# Editing a minibinder against an SCO family protein

A helical glutamate stands out at this binding site, where it meets a tyrosine, an arginine and an isoleucine of the starting 72-residue minibinder. It belongs to the target, an SCO family protein from unclassified Ignavibacteriota, and the sequence shown may be one domain of that protein.

Target sequence: MRKRQIITIALLSIFLISSCSEDDSFDMEKFKEENAYEGEEFEPSEESIFNLNSDWENQNGDTVKLSLIGGKPTILAMIYTHCEYSCPLITADMKELHSLIPDKRKEQVNFLIVSIDPIHDRPDTLSRFMKKEKMDEKYWTMLTGTETKIRELAAVLGFKYKKSSLMDYAHSNLITVLNPKGEIVQQINGFDSDKKKIIKEVLKYTNED

Starting binder: NLKIQRFIRRAILFIYKTPPDKEDSEETYEEKADQFLELLEKDPDNFEEGWKILSQLSRDSRRRFLIEFNSR

A model of the two together, with the target as the first chain:
Amino acid sequence: MRKRQIITIALLSIFLISSCSEDDSFDMEKFKEENAYEGEEFEPSEESIFNLNSDWENQNGDTVKLSLIGGKPTILAMIYTHCEYSCPLITADMKELHSLIPDKRKEQVNFLIVSIDPIHDRPDTLSRFMKKEKMDEKYWTMLTGTETKIRELAAVLGFKYKKSSLMDYAHSNLITVLNPKGEIVQQINGFDSDKKKIIKEVLKYTNED
Amino acid sequence: NLKIQRFIRRAILFIYKTPPDKEDSEETYEEKADQFLELLEKDPDNFEEGWKILSQLSRDSRRRFLIEFNSR
């Protein structure tokens, strides 16, 4: 005759499940596994801005990723094009840095300018700015993005900015050197920056011929 | 503070290893943000415990907090 006593066994299974919690300590490797993005064939180091797998628009309206600068050292600044006084000084510093790269090495260095004003600095505005400043696309790239992506990059770089009261931004005067893997290897802050330090760092990643 | 800047940098760069998701409610976000700030006020270098607090938020809420924290 049938016995209907199977239900009692199911209650024991519940006890085994509830007793398996073990580890409260922070585990960096587990952190990486839980937050990993699947499908990447090549993973940048934890220090690379190439982990920002965000889309940007360049001065030609092309959609690009930050990894476009990979394989070369990069000199990077964040500005906005309609800034009348402080951004012309940063732009002049970036152009001086370009002139200090030996001619035979100029193609081995990227110059990157990222706009902090996603509303006014559209691709055509960036293109006109580059022509006005005589920034050859062979060496120079300008990017625009969404406000969230711009603030993300700024946080990664340690670049601080906010609208000051009305028509201007309070912001860092930060110039960053990235190695060919997109890792920060040098930063200078201020208009009195020692450009020789920047050039020395950048040339480490170039060939002399 | 260079330690804080490095934490923010590494935390943001690592978060991008996961797909975007829905942000938490504003109430939950504010609760965890306050817990993080209170923790670092008492123990400024305790980023391990700070990260445990932030990991109770969704990926997009963690990113939002780190961006806002950089602006302070």
């Amino acid at each position: 005759m049938r016995k209907r006593q199977i239900i009692t066994i199911a209650l024991l299974s519940i006890f085994l499940i509830s007793s398996c919690s073990e580890d409260d300590s922070f585990d960096m490797e587990k952190f990486k596994e839980e937050n990993a993005y699947e499908g990447e064939e090549f993973e940048p180091s934890e220090e690379s801005i190439f982990n920002l797998n965000s889309d940007w628009e360049n001065q030609n309206g092309d959609t690009v990723k930050l990894s476009l600068i990979g394989g070369k050292p990069t000199i990077l600044a964040m500005i906005y094009t309609h800034c009348e006084y402080s951004c012309p000084l940063i732009t002049a510093d970036m152009k001086e840095l370009h002139s200090l790269i030996p001619d035979k090495r100029k193609e081995q260095v990227n110059f990157l300018i990222v706009s902090i004003d996603p509303i006014h600095d559209r691709p055509d505005t960036l293109s006109r700015f580059m022509k006005k400043e005589k920034m050859d696309e062979k060496y120079w790239t300008m990017l625009t993005g969404t406000e969230t992506k711009i603030r993300e990059l700024a946080a990664v770089l340690g670049f601080k900015y906010k609208k000051s009261s009305l028509m201007d931004y309070a912001h860092s005067n930060l110039i960053t050197v990235l190695n060919p893997k997109g890792e920060i290897v040098q930063q200078i802050n201020g208009f009195d920056s020692d450009k020789k330090k920047i050039i020395k760092e950048v040339l480490k990643y170039t060939n002399e011929d | 503070n260079l330690k804080i800047q490095r934490f923010i940098r590494r935390a943001i760069l690592f978060i991008y290893k996961t797909p975007p998701d829905k942000e938490d409610s504003e109430e939950t976000y504010e609760e965890k943000a306050d817990q993080f700030l209170e923790l670092l006020e008492k123990d400024p270098d305790n980023f391990e415990e700070g990260w445990k607090i932030l990991s109770q938020l969704s990926r997009d809420s963690r990113r939002r907090f780190l961006i806002e924290f950089n602006s302070r």

All structures and binding effects here are computed predictions, not experimental observations. Each trial edits the reference, meaning the best binder so far, and is compared with it. Edits carry forward only when a variant becomes the new reference.

## Trial 1: p.Arg63Gly

What happens when p.Arg63Gly removes a side chain from binder helix 4? The edit is predicted to weaken binding. Arg63 forms a salt bridge with target Glu152, although it also lies near the like charge of target Lys149. The variant cannot be placed reliably. The cost may come from losing that contact or from glycine's tendency to loosen helices.

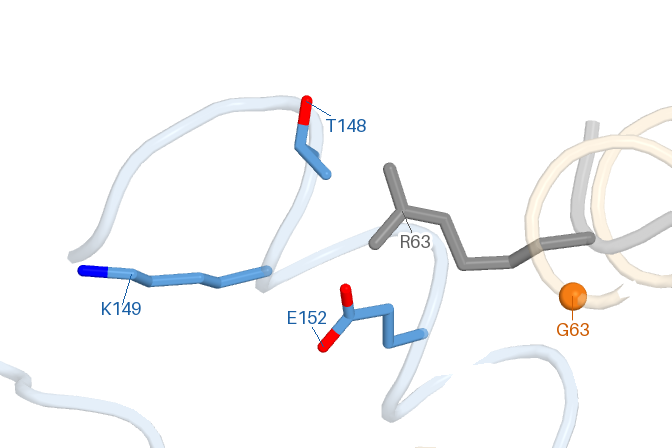
The p.Arg63Gly site with target Thr148, Lys149 and Glu152, showing the old side chain in gray, the new in orange and target residues in blue. These views use one predicted model apiece and draw its polar contacts as dashes; the text follows the consensus of the predictions, so the two can differ.

## Trial 2: p.Ile8Leu and p.Arg10Lys

Do two conservative edits in helix 1, p.Ile8Leu and p.Arg10Lys, make a difference? Computed binding stays about the same. The binder shifts, Leu8 loses the packing that isoleucine has on target Ala155, and Lys10 only grazes target Glu47, the arginine's salt-bridge partner. Neither original contact seems essential.

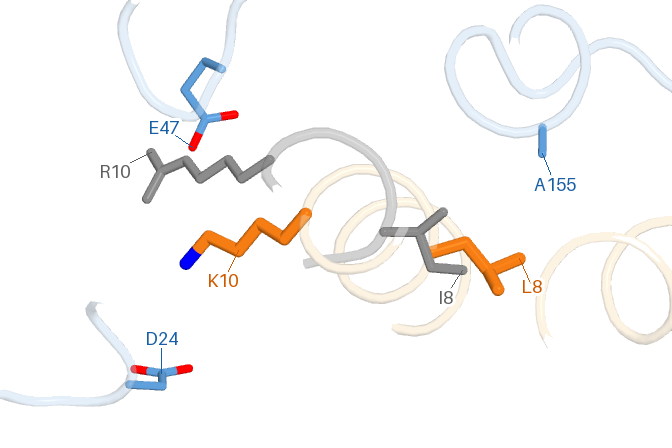
Edits p.Ile8Leu and p.Arg10Lys with target Asp24, Glu47 and Ala155.

## Trial 3: p.Leu13His

How does helix 1 respond to p.Leu13His? Computed binding goes down. Leu13 rests against target Glu47, Ser48, Leu52 and Val156, while the histidine variant has no dependable pose. A polar ring is probably a poorer match for the hydrophobic leucine and valine in this patch.

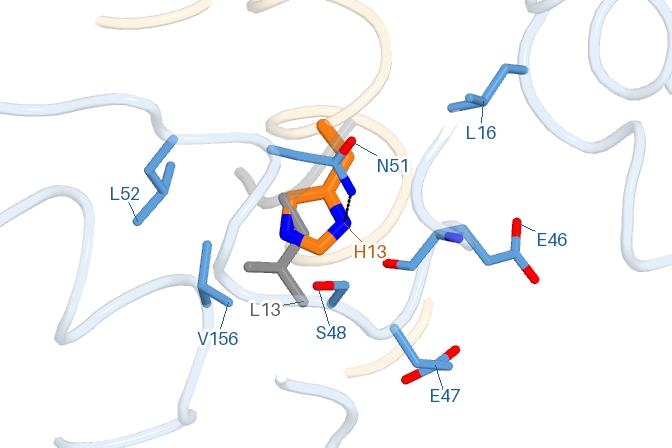
The p.Leu13His site among target Glu47, Ser48, Leu52 and Val156.

## Trial 4: p.Arg9Glu

What does reversing a charge in helix 1 with p.Arg9Glu do? It is predicted to impair binding severely. Arg9 lies against target Val156 and Ile184, a reminder that arginine offers a long packing surface as well as a charge. The variant's placement is uncertain, but a shorter, acidic side chain may cover these nonpolar residues poorly.

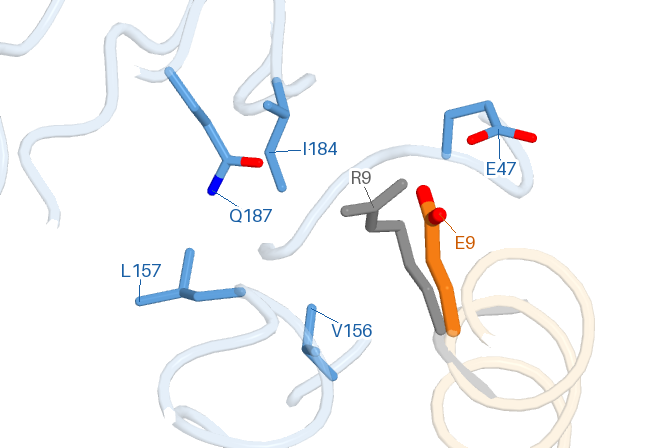
Edit p.Arg9Glu with target Glu47, Val156, Ile184 and Gln187.

## Trial 5: p.Pro19Met and p.Ile67Met

What follows when p.Pro19Met and p.Ile67Met put methionine in a loop and in helix 4? Computed binding goes down sharply, and no convincing pose emerges. Pro19 has no consistent target contact, whereas Ile67 leans on target Arg151 and Glu152. Flexible methionines might loosen the loop or this packing, but the trial cannot separate their effects.

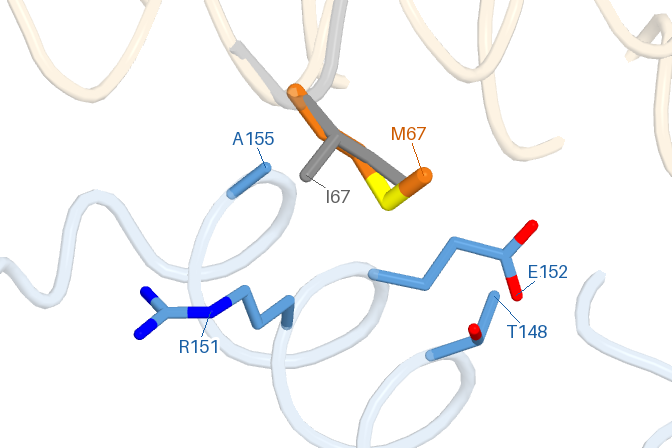
Edit p.Ile67Met beside target Thr148, Arg151, Glu152 and Ala155.

## Trial 6: p.Pro19Ile

What if the loop alone changes, through p.Pro19Ile? This is predicted to weaken binding. The variant cannot be positioned with confidence, and contacts do not explain why, since Pro19 has no steady partner in the reference. Proline's rigid backbone may help shape the loop after helix 1.

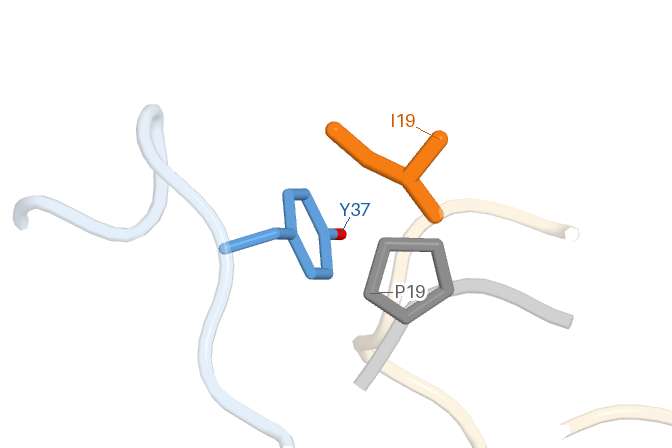
The p.Pro19Ile site with target Tyr37.

## Trial 7: p.Tyr16Phe and p.Lys52Ser

How do p.Tyr16Phe in helix 1 and p.Lys52Ser in helix 3 fare together? The pair is predicted to impair binding. Tyr16 touches target Leu52 and Glu152 and hydrogen-bonds to the latter, while Lys52 makes no lasting contact. Phenylalanine lacks the hydroxyl for that bond, a plausible cause, though two edits and an unresolved pose leave this open.

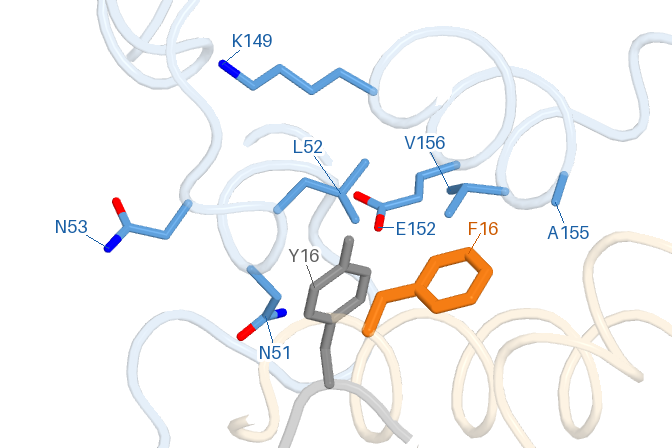
Edit p.Tyr16Phe near target Asn51, Leu52, Glu152 and Val156.

## Trial 8: p.Arg10Asp

What comes of p.Arg10Asp, a charge reversal in helix 1? It is predicted to strengthen binding greatly, and the variant becomes the reference. Arg10 packs and forms a salt bridge with target Glu47, but Asp10 has no regular partner. The binder repositions, and its Arg9 gains a hydrogen bond to target Gln187. Replacing the attraction to Glu47 with a like charge may steer the helix into a better overall fit, so a salt bridge in a model is not always worth keeping.

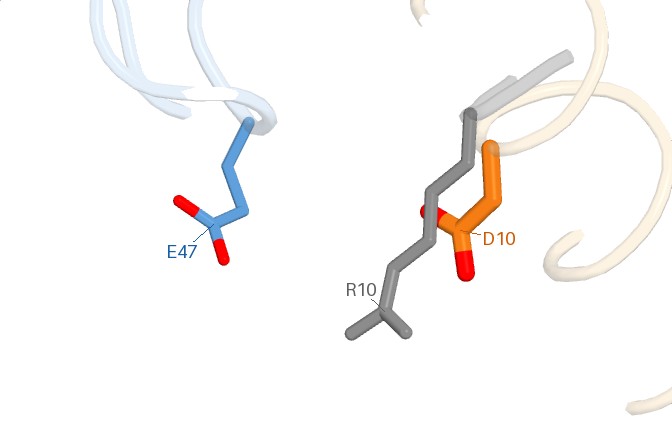
The p.Arg10Asp site with target Glu47.

## Trial 9: p.Leu13Gln and p.Ile67Glu

What happens when p.Leu13Gln and p.Ile67Glu make helices 1 and 4 more polar? Computed binding goes down steeply, leaving no trustworthy pose. Glutamine probably suits target Leu52 and Val156 less well than leucine does, echoing the histidine result. Glu67 also puts an acid where isoleucine meets target Arg151 and Glu152, and might repel the latter. Either edit could dominate.

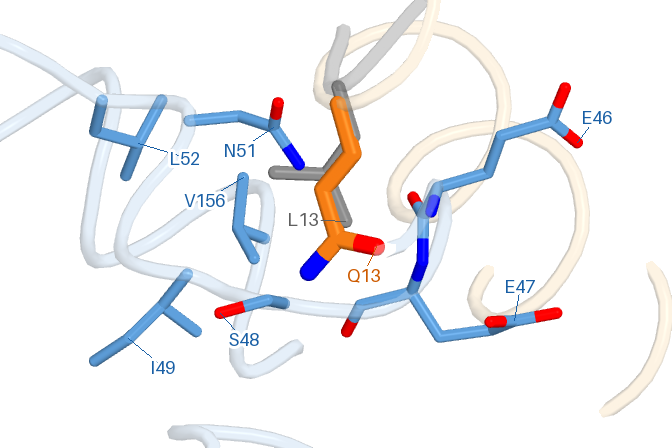
Edit p.Leu13Gln with target Glu47, Ser48, Leu52 and Val156.

## Trial 10: p.Lys17Ser and p.Arg63His

What is the effect of shortening basic side chains in helices 1 and 4 with p.Lys17Ser and p.Arg63His? Together they are predicted to weaken binding greatly. Lys17 forms a salt bridge with target Glu43, lies along Glu46, and hydrogen-bonds to Asn51 and the Pro44 backbone. In a shifted pose, Ser17 merely brushes target Asn35, Ala36 and Tyr37.

His63 still contacts target Glu152, with a hydrogen bond replacing the salt bridge, and binder Phe14 gains packing on target Phe31 and Lys32. Losing the lysine's network may outweigh that gain, although neither edit is tested alone.

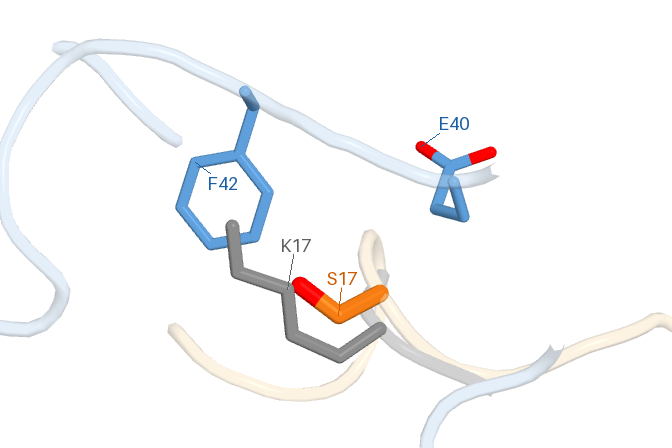
Edit p.Lys17Ser with target Glu40 and Phe42.

## Trial 11: p.Tyr16Ile and p.Arg72His

Where do p.Tyr16Ile in helix 1 and p.Arg72His at the binder's C-terminus lead? Computed binding goes down. Ile16 keeps the packing on target Asn51 and Leu52 but loses tyrosine's contact and hydrogen bond with Glu152. His72 gives up only a glancing contact with target Lys160. As the pose moves, binder Ile12 leaves target Glu152, and binder Lys17 loses its bonds to target Glu43 and Pro44. Both replacements of Tyr16 suggest that its hydroxyl matters, though each comes with a second edit.

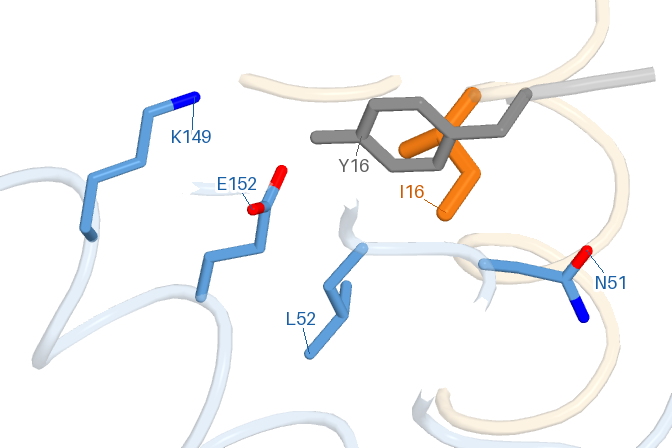
The p.Tyr16Ile site with target Asn51, Leu52, Lys149 and Glu152.

## Trial 12: p.Gln5Asn and p.Ile8Tyr

How does the start of helix 1 take p.Gln5Asn and p.Ile8Tyr? The combination is predicted to impair binding severely. Gln5 hydrogen-bonds to the backbone of target Leu157 and rests on Gly158, while Ile8 meets target Ala155. The variant finds no clear placement. Asparagine may be too short to reach the backbone, or tyrosine too bulky for this close approach.

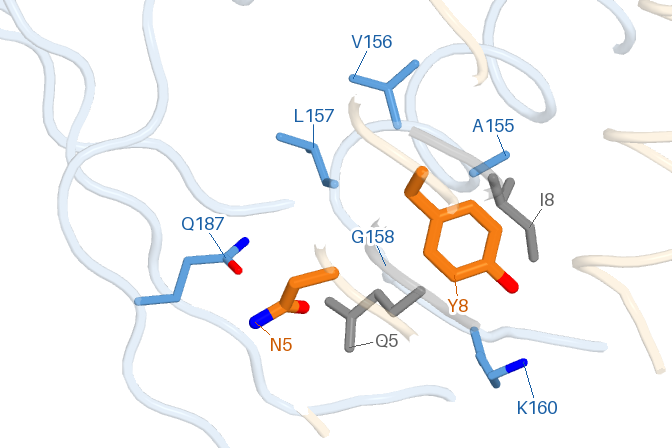
Edits p.Gln5Asn and p.Ile8Tyr with target Ala155, Leu157 and Gly158.

## Trial 13: p.Lys17Arg

Does exchanging one positive side chain for another in helix 1, with p.Lys17Arg, matter? It is predicted to improve binding, and this design becomes the reference. Arg17 keeps lysine's contacts with target Pro44, Glu46 and Asn51, though not the Glu43 salt bridge. It adds packing on target Phe42 and Asn51 and a backbone-to-backbone hydrogen bond with Tyr37.

In the adjusted pose, binder Phe14 meets target Phe31 and Lys32, and binder Thr18 meets target Asn35. Arginine's broad, flat tip can both pack and donate hydrogen bonds, which may support this wider interface.

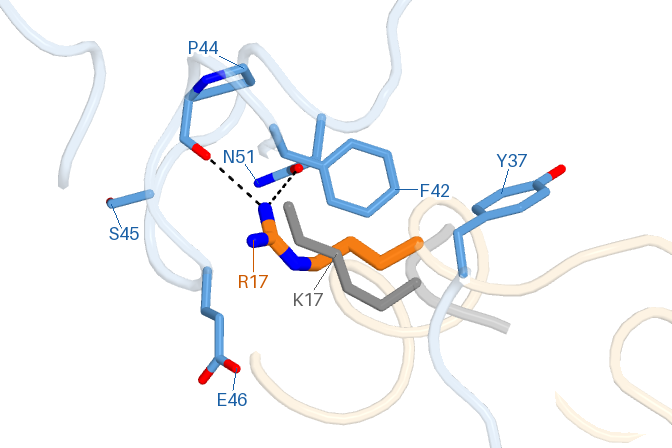
Edit p.Lys17Arg among target Tyr37, Phe42, Pro44, Glu46 and Asn51.

## Trial 14: p.Ser55Glu

What does p.Ser55Glu, which adds an acid to helix 3, bring? Computed binding goes down sharply. Ser55 sits against target Phe26 and Phe31, whereas Glu55 holds no stable contact. The binder moves, its Phe14 leaves target Phe31 and Lys32, and its Arg17 loses the backbone bond to target Tyr37. A larger, charged side chain probably fits poorly against this aromatic surface.

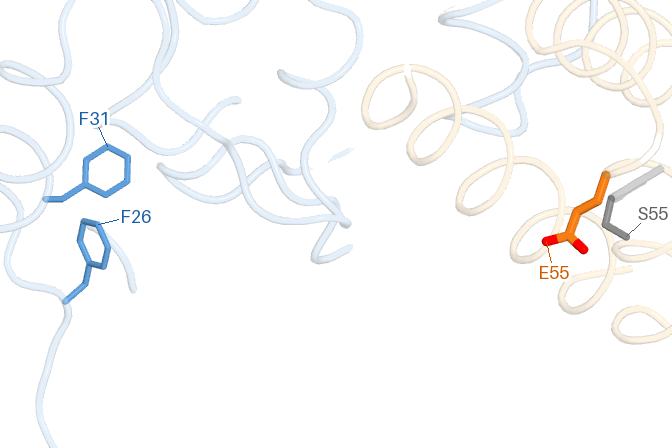
The p.Ser55Glu site with target Phe26 and Phe31.

## Trial 15: p.Ile12Thr and p.Thr18Val

What if p.Ile12Thr adds a hydroxyl to helix 1 while p.Thr18Val removes one from the next loop? Predicted binding is essentially unchanged. Thr12 retains target Glu152 and Val156 but loses Ala155, and Val18 meets target Asn35 just as threonine does.

Elsewhere, binder Arg6 gains a salt bridge to target Glu47, and binder Asn70 gains packing on target Lys160. Binder Tyr16 loses its packing on target Asn51, and binder Arg63 its salt bridge to target Glu152. These changes may offset one another, and the reference stays as it is.

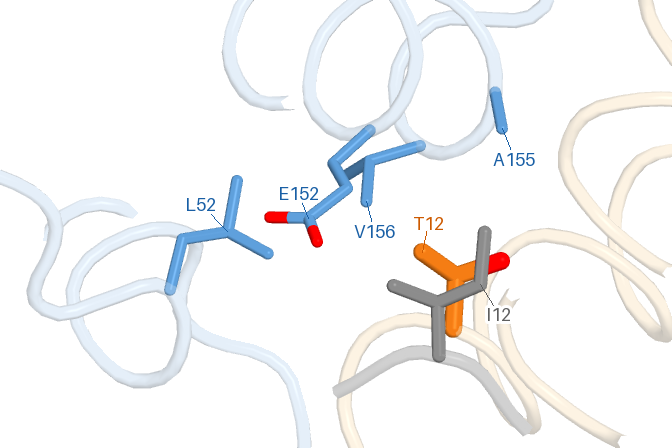
Edit p.Ile12Thr beside target Leu52, Glu152, Ala155 and Val156.

## Trial 16: p.Phe14Leu

How does p.Phe14Leu, an exchange of hydrophobic side chains in helix 1, turn out? It is predicted to weaken binding. Phe14 spans target Phe31, Lys32 and Asn35, but leucine reaches only Asn35. The pose changes, costing binder Arg17 its backbone bond to target Tyr37 and separating binder Thr18 and Trp51 from target Asn35 and Phe26, respectively. The ring's breadth appears to help seat this whole region.

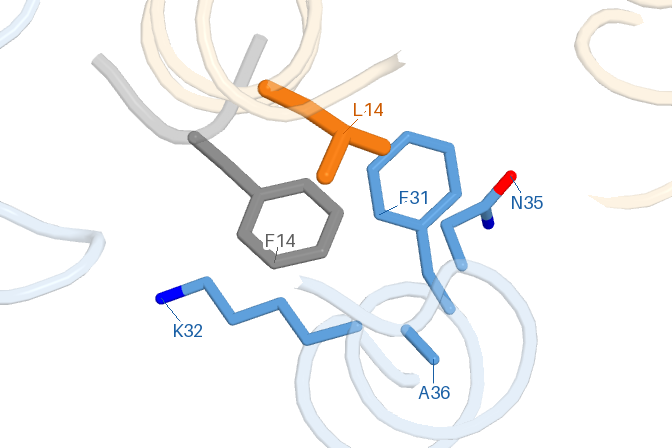
The p.Phe14Leu site with target Phe31, Lys32, Asn35 and Ala36.

## Trial 17: p.Ile4Met and p.Asn70His

What results from p.Ile4Met in helix 1 with p.Asn70His in helix 4? Computed binding goes up, and both edits enter the reference. His70 preserves asparagine's packing on target Ala155 and its hydrogen bonds with Phe159 and Lys160, while adding packing on target Gly158 and Lys160. Binder Arg17 loses contact with target Phe42. Neither Ile4 nor Met4 steadily engages the target, so the histidine ring is a plausible explanation, but its effect is not isolated.

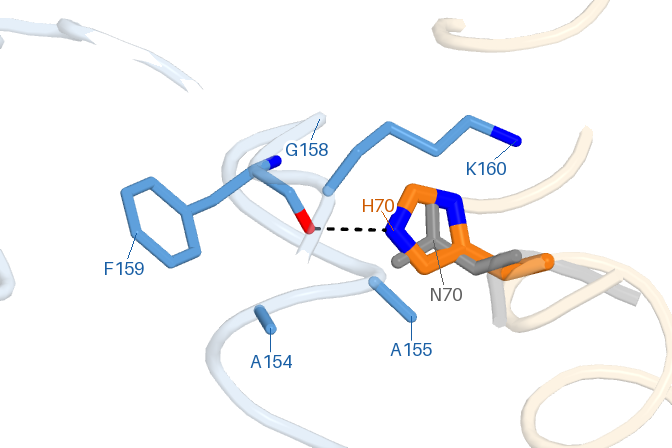
Edit p.Asn70His with target Ala155, Gly158, Phe159 and Lys160.

## The resulting design and what the target favors

The best design carries p.Ile4Met, p.Arg10Asp, p.Lys17Arg and p.Asn70His. Together they are predicted to strengthen binding greatly over the start, and the interface is modelled with confidence.

Final binder: NLKMQRFIRDAILFIYRTPPDKEDSEETYEEKADQFLELLEKDPDNFEEGWKILSQLSRDSRRRFLIEFHSR

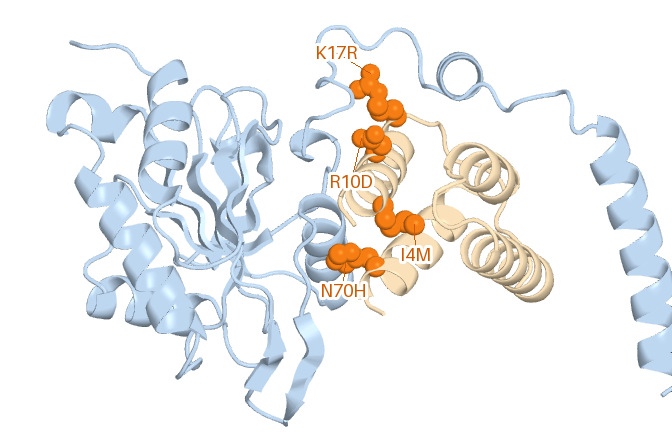
The whole final complex, with the target in pale blue, the binder in pale orange and side chains that differ from the start as orange spheres.

The predictions favor an interface built around binder helix 1. Its long Arg9 and nonpolar Leu13 cover the target's Leu52, Val156 and Ile184, while Tyr16 offers a hydroxyl to target Glu152. Aromatic Phe14 suits the surface around target Phe31, and Arg17 engages the target's acidic loop, with a salt bridge to Glu43 in the final model. At binder position 10, aspartate is preferred to arginine despite having no steady contact.

On helix 3, the models favor a small residue at position 55, which joins binder Trp51 against target Phe26 and Phe31. On helix 4, they favor keeping Arg63 and probably Ile67 against target Glu152, with His70, tested only alongside Met4, near target Lys160.

The predictions argue against glutamate at binder positions 9 and 55, polar residues at 13, leucine at 14, isoleucine in place of Pro19, and glycine at 63. Paired edits also suggest caution about shortening binder residues 5 and 17 or removing the Tyr16 hydroxyl, while modest changes at 8, 12 and 18 appear to be tolerated.